# Reshaping a nanobody against an Escherichia coli carboxypeptidase regulatory-like domain

The nanobody covers a patch of β-strands and adjoining loops on a carboxypeptidase regulatory-like domain-containing protein from Escherichia coli. This surface offers exposed backbone for hydrogen bonding, hydroxyl-bearing side chains and several hydrophobic ones. All structures and outcomes here are model predictions, untested by experiment.

Target sequence, possibly one domain of the protein: MSVVVSGTLKTPDGAVVSGAHITLTALTVSPDALSGTSASAVTTASGYYGMTMEPGEYAVSVSVKGKNSVYGRIRIEGTESSVTLNMLLRRSLVEVSIP

Starting nanobody: QVQLVESGGGLVQAGDSLTLSCAASGRTSSTIAMGWFRQHPGKEREFVASIMWGDGSPYYADSVKGRFTISRDDVKNMVYLQMNSLKPEDTAVYYCAAARAFYLGSSEANYKYWGQGTQVTVSS

Here is the predicted structure of the unmutated complex.
Amino acid sequence: MSVVVSGTLKTPDGAVVSGAHITLTALTVSPDALSGTSASAVTTASGYYGMTMEPGEYAVSVSVKGKNSVYGRIRIEGTESSVTLNMLLRRSLVEVSIP
Amino acid sequence: QVQLVESGGGLVQAGDSLTLSCAASGRTSSTIAMGWFRQHPGKEREFVASIMWGDGSPYYADSVKGRFTISRDDVKNMVYLQMNSLKPEDTAVYYCAAARAFYLGSSEANYKYWGQGTQVTVSS
Repeated sequence: MSVVVSGTLKTPDGAVVSGAHITLTALTVSPDALSGTSASAVTTASGYYGMTMEPGEYAVSVSVKGKNSVYGRIRIEGTESSVTLNMLLRRSLVEVSIP
Repeated sequence: QVQLVESGGGLVQAGDSLTLSCAASGRTSSTIAMGWFRQHPGKEREFVASIMWGDGSPYYADSVKGRFTISRDDVKNMVYLQMNSLKPEDTAVYYCAAARAFYLGSSEANYKYWGQGTQVTVSS
């Protein structure tokens, strides 16, 4: 049921973003809320990131050189075999657009 | 549930090299990163090195940069720590650890699985 979220973090013009701190903060409270409060990862020199997540809804933020940006919400179903953060963010926008 | 077993520790002289190994039996793709920590007598464990399993990217504590090299063998599920130019200050119990995310932190709280440790002693 856990899902590997991995990929390469890039700017809109395609440059890799190394040393970025990606934080997923759980939005759904569970009986053991401490285990689901947040998870973070750091991108490598090639911009690569990876984290294993439990199913749930998460707020996505990224911090680069102390500058924090909030990118939105994602839902992890638990059925995904492997997925990028961008795919999860785009999926969330598509679900809003196509009721 | 990955099980970690360190090996390769021992007694060496200052200036010598030593390679530690960590067998990561039961490792799956959910193990995103692995690393080495060490504990000096009477002190808390400190970060030594980590490696992102997916792309092999290493990260090192400042105290070991240029002397230590972390690597992994994906086929054998092994992690190695090559320790060169050893100093008496490197004397510690070395622990292998595994995490579900890659983190450039000294915090052992990000590592869920731990080995039992292997002693490295560097005499002058």

Residues are numbered sequentially along each chain, not by an antibody scheme. Every swap is in the nanobody, whose three binding loops are CDR1, CDR2 and CDR3. Each mutant is compared with the parent sequence, meaning the best design so far.

## 1. Positions 52 and 106

Problem: What happens on changing methionine 52 to valine in CDR2 and serine 106 to glycine in CDR3?

Solution: Predicted binding is improved, and both swaps are kept. Methionine lies against target Thr44, Tyr48 and Tyr49, while valine reaches only the first two. A shorter, stiffer side chain may fit more economically. Position 106 has no lasting contact either way, and the credit cannot be divided.

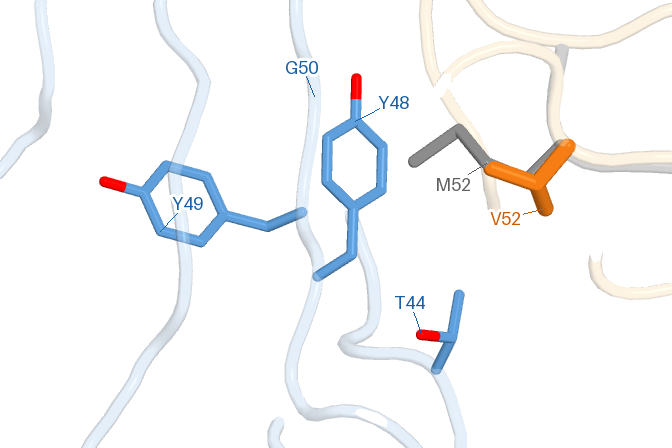
Methionine 52 to valine near target Thr44, Tyr48 and Tyr49, with the old side chain gray, the new one orange and target residues blue. Throughout, dashed lines are the polar contacts of just the one model drawn; the text follows the consensus of the predictions, so the two can differ.

## 2. Positions 32 and 59

Problem: How does the design respond to isoleucine 32 to tryptophan in CDR1, with tyrosine 59 to tryptophan in CDR2?

Solution: The calculation strongly disfavors the pair and finds no reliable binding arrangement. In the parent sequence, Ile32 rests on target Gly50, and Tyr59 only grazes target Thr44 and Ala45. An indole ring may be too bulky so near the target backbone, though either swap could be responsible.

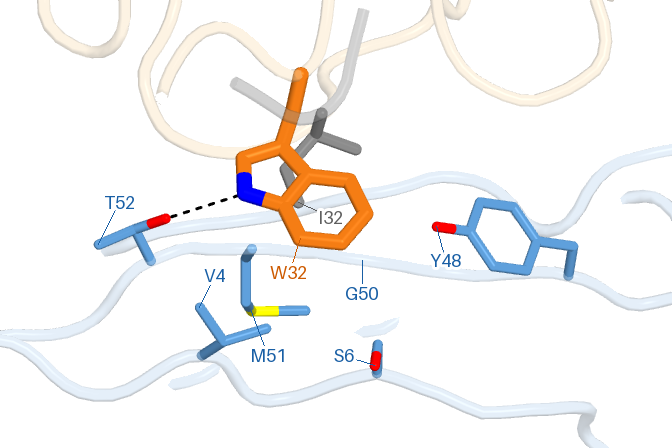
Isoleucine 32 to tryptophan near target Tyr48, Gly50 and Met51.

## 3. Positions 57 and 102

Problem: What follows from serine 57 to aspartate in CDR2 and phenylalanine 102 to leucine in CDR3?

Solution: Predicted binding is greatly reduced, and the nanobody's placement becomes uncertain. Both original residues touch target Thr44, and Phe102 also lies against target Val42 and hydrogen-bonds to it, backbone to backbone. Losing the broad ring or adding a charge beside nanobody Asp55 could each unsettle this region.

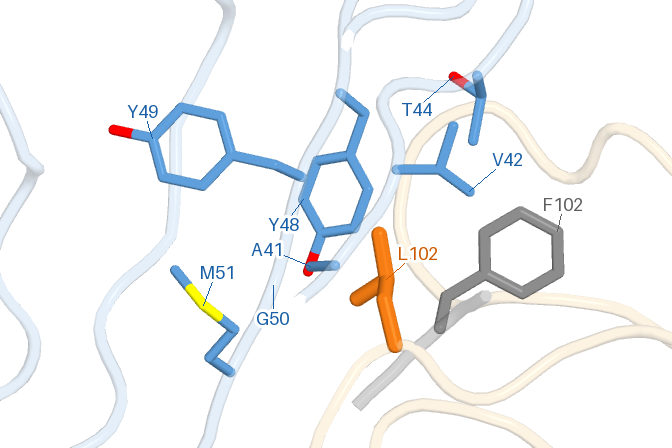
Phenylalanine 102 to leucine, overlaid on the earlier design's pose, near target Val42, Thr44 and Tyr48.

## 4. Position 100

Problem: What is the effect of arginine 100 to leucine in CDR3?

Solution: This mutant is disfavored by the calculation, which yields no dependable complex. Arginine forms a salt bridge with target Glu54, leans on target Thr52 and shares a backbone hydrogen bond with it. Leucine has no charge to offer, so the missing salt bridge is a likely cause.

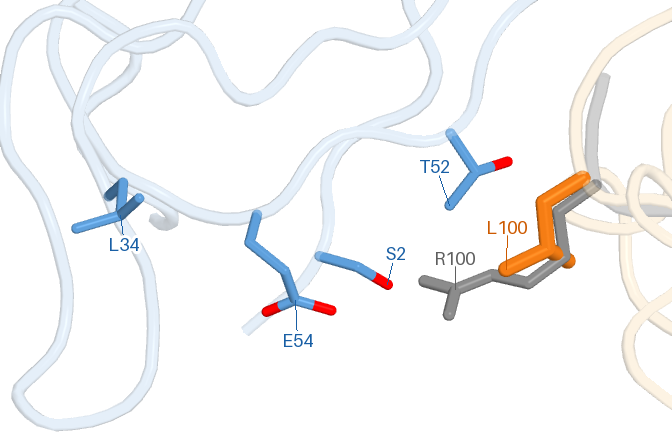
Arginine 100 to leucine near target Thr52 and Glu54.

## 5. Positions 30, 32 and 101

Problem: What comes of serine 30 to asparagine and isoleucine 32 to leucine in CDR1, plus alanine 101 to isoleucine in CDR3?

Solution: Predicted binding is sharply reduced, with no trustworthy placement. The original nanobody residues line one target strand: Ser30 hydrogen-bonds to Thr52, Ile32 touches Gly50, and Ala101 meets Met51. Larger or differently branched side chains may crowd it, but no swap can be singled out.

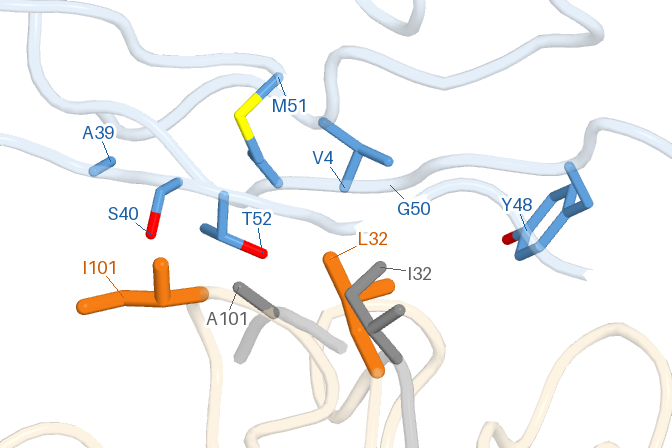
Isoleucine 32 to leucine and alanine 101 to isoleucine near target Gly50, Met51 and Thr52.

## 6. Positions 103, 104 and 109

Problem: How does CDR3 take tyrosine 103 to isoleucine, leucine 104 to proline and alanine 109 to serine?

Solution: The calculation favors this mutant, making it the parent sequence. Tyrosine hydrogen-bonds to target His21 and touches both it and target Ala41, whereas isoleucine settles against target Ser40. Proline keeps leucine's contact with target Val42 and may stiffen the loop. Position 109 stays clear of the target. Together, the swaps outweigh a lost hydrogen bond.

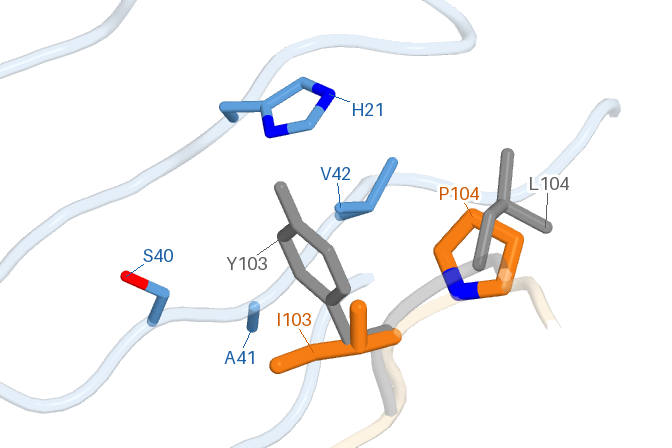
Tyrosine 103 to isoleucine and leucine 104 to proline near target His21, Ser40, Ala41 and Val42.

## 7. Position 104

Problem: What does proline 104 to tyrosine do in CDR3?

Solution: Predicted binding is reduced. Proline sits against target Val42, as leucine does in earlier designs, but tyrosine only brushes it. An aliphatic side chain seems to suit this small hydrophobic spot better than a long, polar-tipped aromatic one.

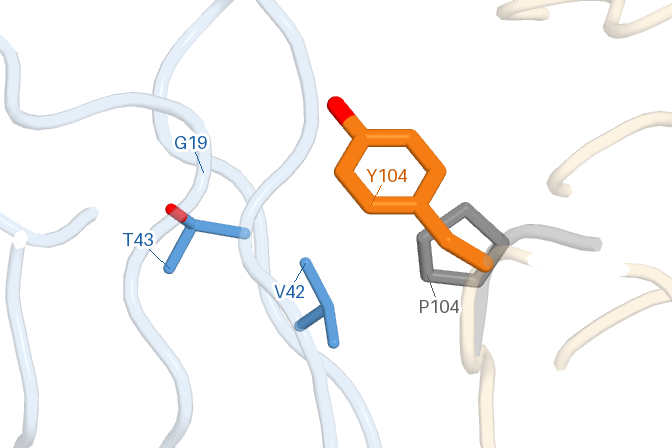
Proline 104 to tyrosine near target Val42 and Thr43.

## 8. Positions 52, 55 and 57

Problem: How does CDR2 fare with valine 52 to threonine, aspartate 55 to serine and serine 57 to tyrosine?

Solution: The trio is heavily disfavored by the calculation, leaving the binding mode unresolved. All three original residues touch target Thr44. Val52 and Asp55 also meet target Tyr48, and Asp55 hydrogen-bonds to target Thr44 and Ser46. Added polarity at 52, shorter reach at 55 and bulk at 57 are all possible causes.

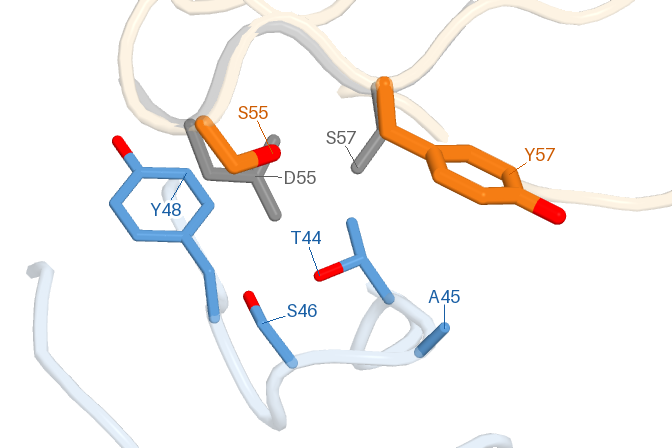
Aspartate 55 to serine and serine 57 to tyrosine, overlaid on the earlier design's pose, near target Thr44, Ser46 and Tyr48.

## 9. Position 55

Problem: What results from aspartate 55 to asparagine in CDR2?

Solution: Predicted binding is reduced. Despite its similar size, asparagine holds none of aspartate's contacts, including the hydrogen bonds to target Thr44 and Ser46. Nanobody Val52 also loses target Thr44, although nanobody Ile103 gains target Val42. The two target hydroxyls probably prefer a carboxylate, a stronger hydrogen-bond acceptor than an amide.

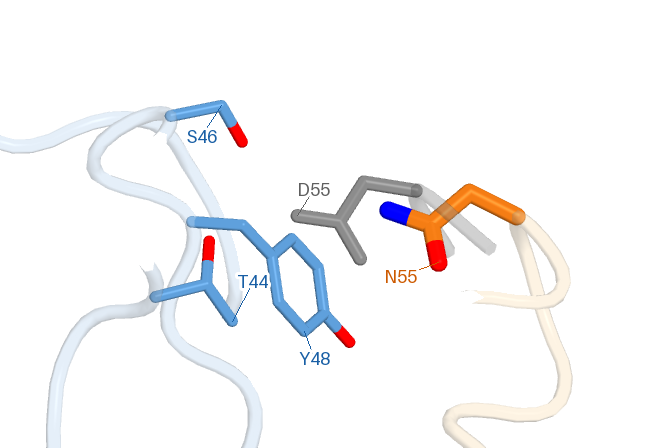
Aspartate 55 to asparagine near target Thr44, Ser46 and Tyr48.

## 10. Positions 102 and 103

Problem: What happens in CDR3 with phenylalanine 102 to leucine and isoleucine 103 to leucine?

Solution: The calculation strongly disfavors this mutant and cannot place it with confidence. In the parent sequence, Phe102 covers target Thr44 and makes backbone hydrogen bonds with target Val42 and Gly50, while Ile103 touches target Ser40. Leucine 102 recurs from mutant 3, which casts suspicion on it without isolating it.

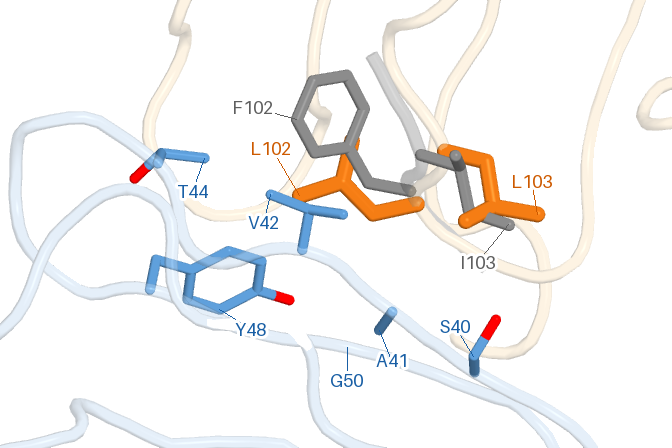
Phenylalanine 102 to leucine and isoleucine 103 to leucine near target Ser40, Val42, Thr44 and Gly50.

## 11. Positions 29 and 31

Problem: How does CDR1 respond to serine 29 to tryptophan and threonine 31 to leucine?

Solution: Predicted binding is improved, and both swaps carry forward. Serine hardly reaches target Val4, but tryptophan spreads over target Ser2 and Val4. Burying more surface at this edge plausibly helps. Position 31 makes no persistent contact before or after, though it could contribute indirectly.

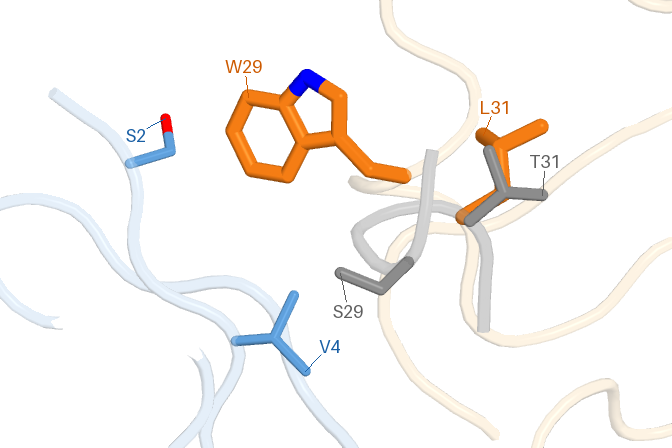
Serine 29 to tryptophan and threonine 31 to leucine near target Ser2 and Val4.

## 12. Position 108

Problem: What is the effect of glutamate 108 to proline in CDR3?

Solution: Predicted binding is essentially unchanged, so the parent sequence stays. Neither residue engages the target, which may explain why losing a charge and constraining the backbone matter so little here.

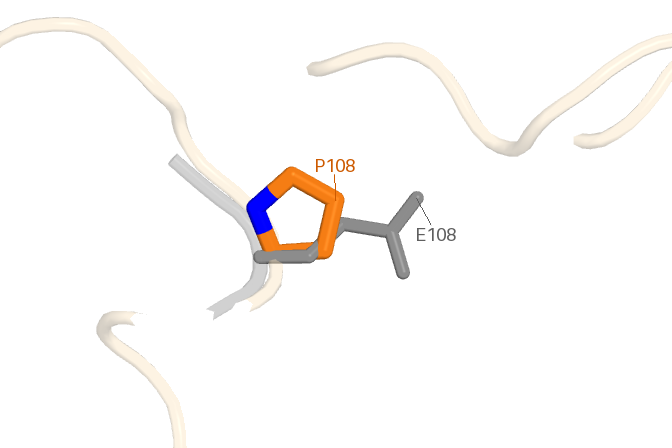
Glutamate 108 to proline, with no target residue close enough to draw.

## 13. Positions 32 and 102

Problem: What follows from isoleucine 32 to valine in CDR1 and phenylalanine 102 to leucine in CDR3?

Solution: Predicted binding is greatly reduced. Valine keeps isoleucine's contacts with target Gly50 and Met51. Leucine retains the backbone hydrogen bond with target Val42 and adds one with target Gly50, but its side chain meets target Tyr48 instead of Thr44. Nanobody Pro104 picks up target Thr44, while nanobody Ile103 loses target Ser40. The aromatic ring may seat the loop in a way backbone bonds cannot, although the smaller valine could also cost something.

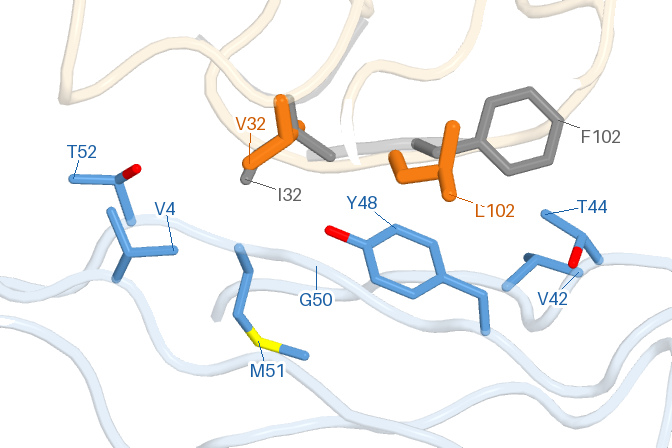
Phenylalanine 102 to leucine and isoleucine 32 to valine near target Val42, Thr44, Tyr48 and Gly50.

## 14. Positions 30 and 100

Problem: What comes of serine 30 to glutamate in CDR1 and arginine 100 to proline in CDR3?

Solution: The pair is disfavored by the calculation. Glutamate preserves serine's contacts with target Thr52. Proline keeps only the backbone bond to that residue, giving up arginine's packing there, its salt bridge with target Glu54 and its hydrogen bond to target Ser2. Those losses probably matter, and the new negative charge near target Glu54 may add to them.

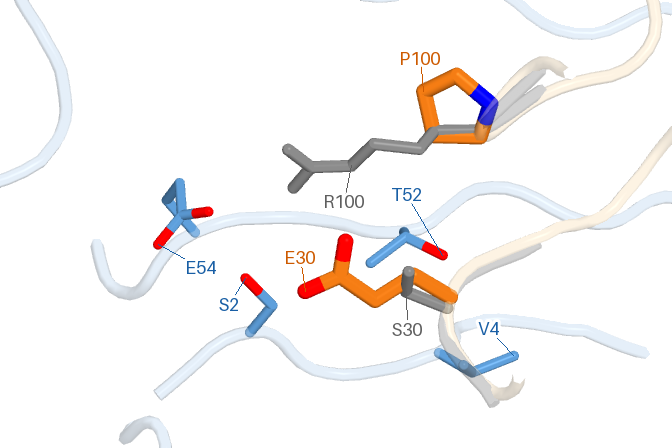
Arginine 100 to proline and serine 30 to glutamate near target Ser2, Thr52 and Glu54.

## 15. Positions 100 and 101

Problem: How does CDR3 fare with arginine 100 to methionine and alanine 101 to tyrosine?

Solution: Predicted binding is reduced. Methionine maintains arginine's contacts with target Thr52, but not those with target Glu54 and Ser2. Tyrosine adds target Ser40 to alanine's contact with target Met51, and nanobody Arg27 gains a hydrogen bond to target Ser2. These gains apparently cannot replace the charge at 100, though tyrosine's own effect is unknown.

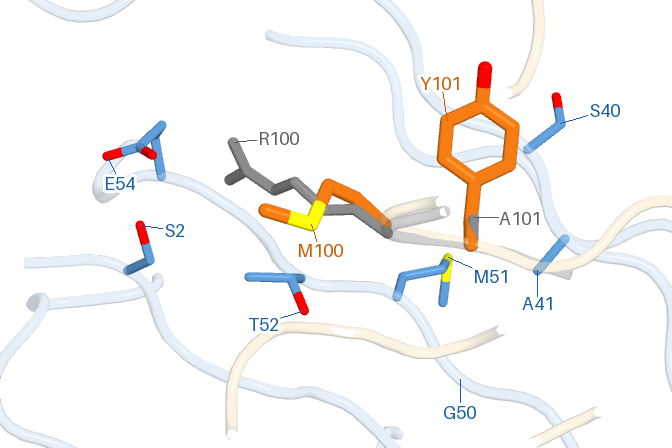
Arginine 100 to methionine and alanine 101 to tyrosine near target Ser40, Met51, Thr52 and Glu54.

## 16. Position 53

Problem: What does tryptophan 53 to leucine do in CDR2?

Solution: The calculation favors this swap, and it joins the parent sequence. Neither side chain has a lasting contact with the target, so contacts do not explain the gain. An effect on the loop's shape is one possibility.

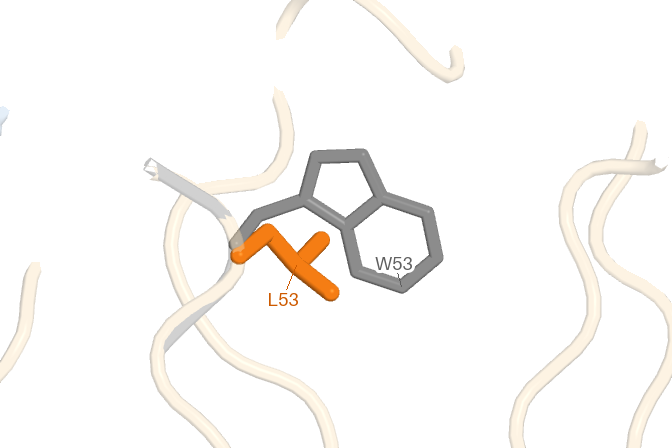
Tryptophan 53 to leucine, with no target residue close enough to draw.

## 17. Position 30

Problem: What results from serine 30 to arginine in CDR1?

Solution: Predicted binding is reduced. Arginine keeps the backbone hydrogen bond to target Thr52, adds packing against it and hydrogen-bonds to target Ser2. These extra contacts do not account for the decline. A long, charged side chain may compete with nanobody Arg100, which uses the same two partners.

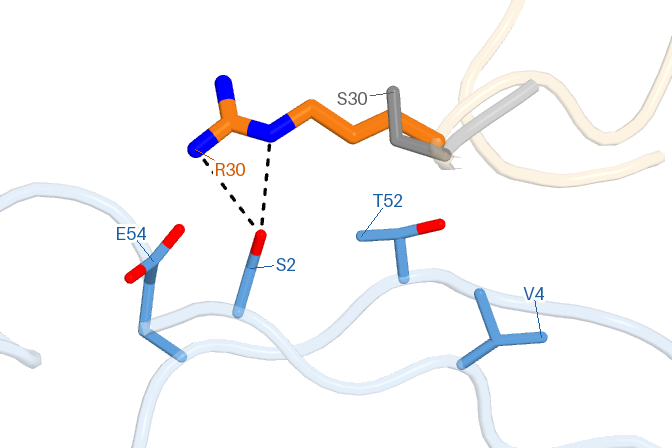
Serine 30 to arginine near target Ser2, Thr52 and Glu54.

## What the target wants from a binder

The best design combines the swaps of mutants 1, 6, 11 and 16, and its predicted binding is greatly improved over the start, with a confidently modelled interface.

Best sequence: QVQLVESGGGLVQAGDSLTLSCAASGRTWSLIAMGWFRQHPGKEREFVASIVLGDGSPYYADSVKGRFTISRDDVKNMVYLQMNSLKPEDTAVYYCAAARAFIPGGSESNYKYWGQGTQVTVSS

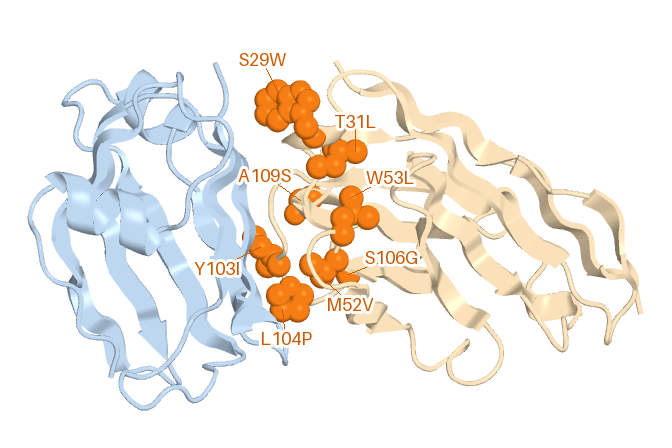
The whole final complex, with the target pale blue, the nanobody pale orange and side chains that differ from the start as orange spheres.

The predictions favor two charged nanobody anchors, each supported by a single swap: Arg100 for target Glu54, Ser2 and Thr52, and Asp55 for the hydroxyls of target Thr44 and Ser46. They also favor aromatic Phe102 on target Thr44, its backbone paired with target Val42, though leucine there is only ever tried alongside other swaps.

Around these, the favored nanobody has compact hydrophobic side chains: Ile32 on target Gly50 and Met51, Val52 on target Thr44 and Tyr48, Ala101 on target Met51, Ile103 on target Ser40, and Pro104 on target Val42. Small Ser30 sits by target Thr52, and broad Trp29 covers target Ser2 and Val4. Most of these preferences rest on combined swaps. Away from the contacts, leucine is favored over tryptophan at 53.

The calculations argue against neutralizing either anchor, removing the ring at 102, or placing tyrosine at 104 or a long charged residue at 30. Extra contacts alone do not guarantee better predicted binding.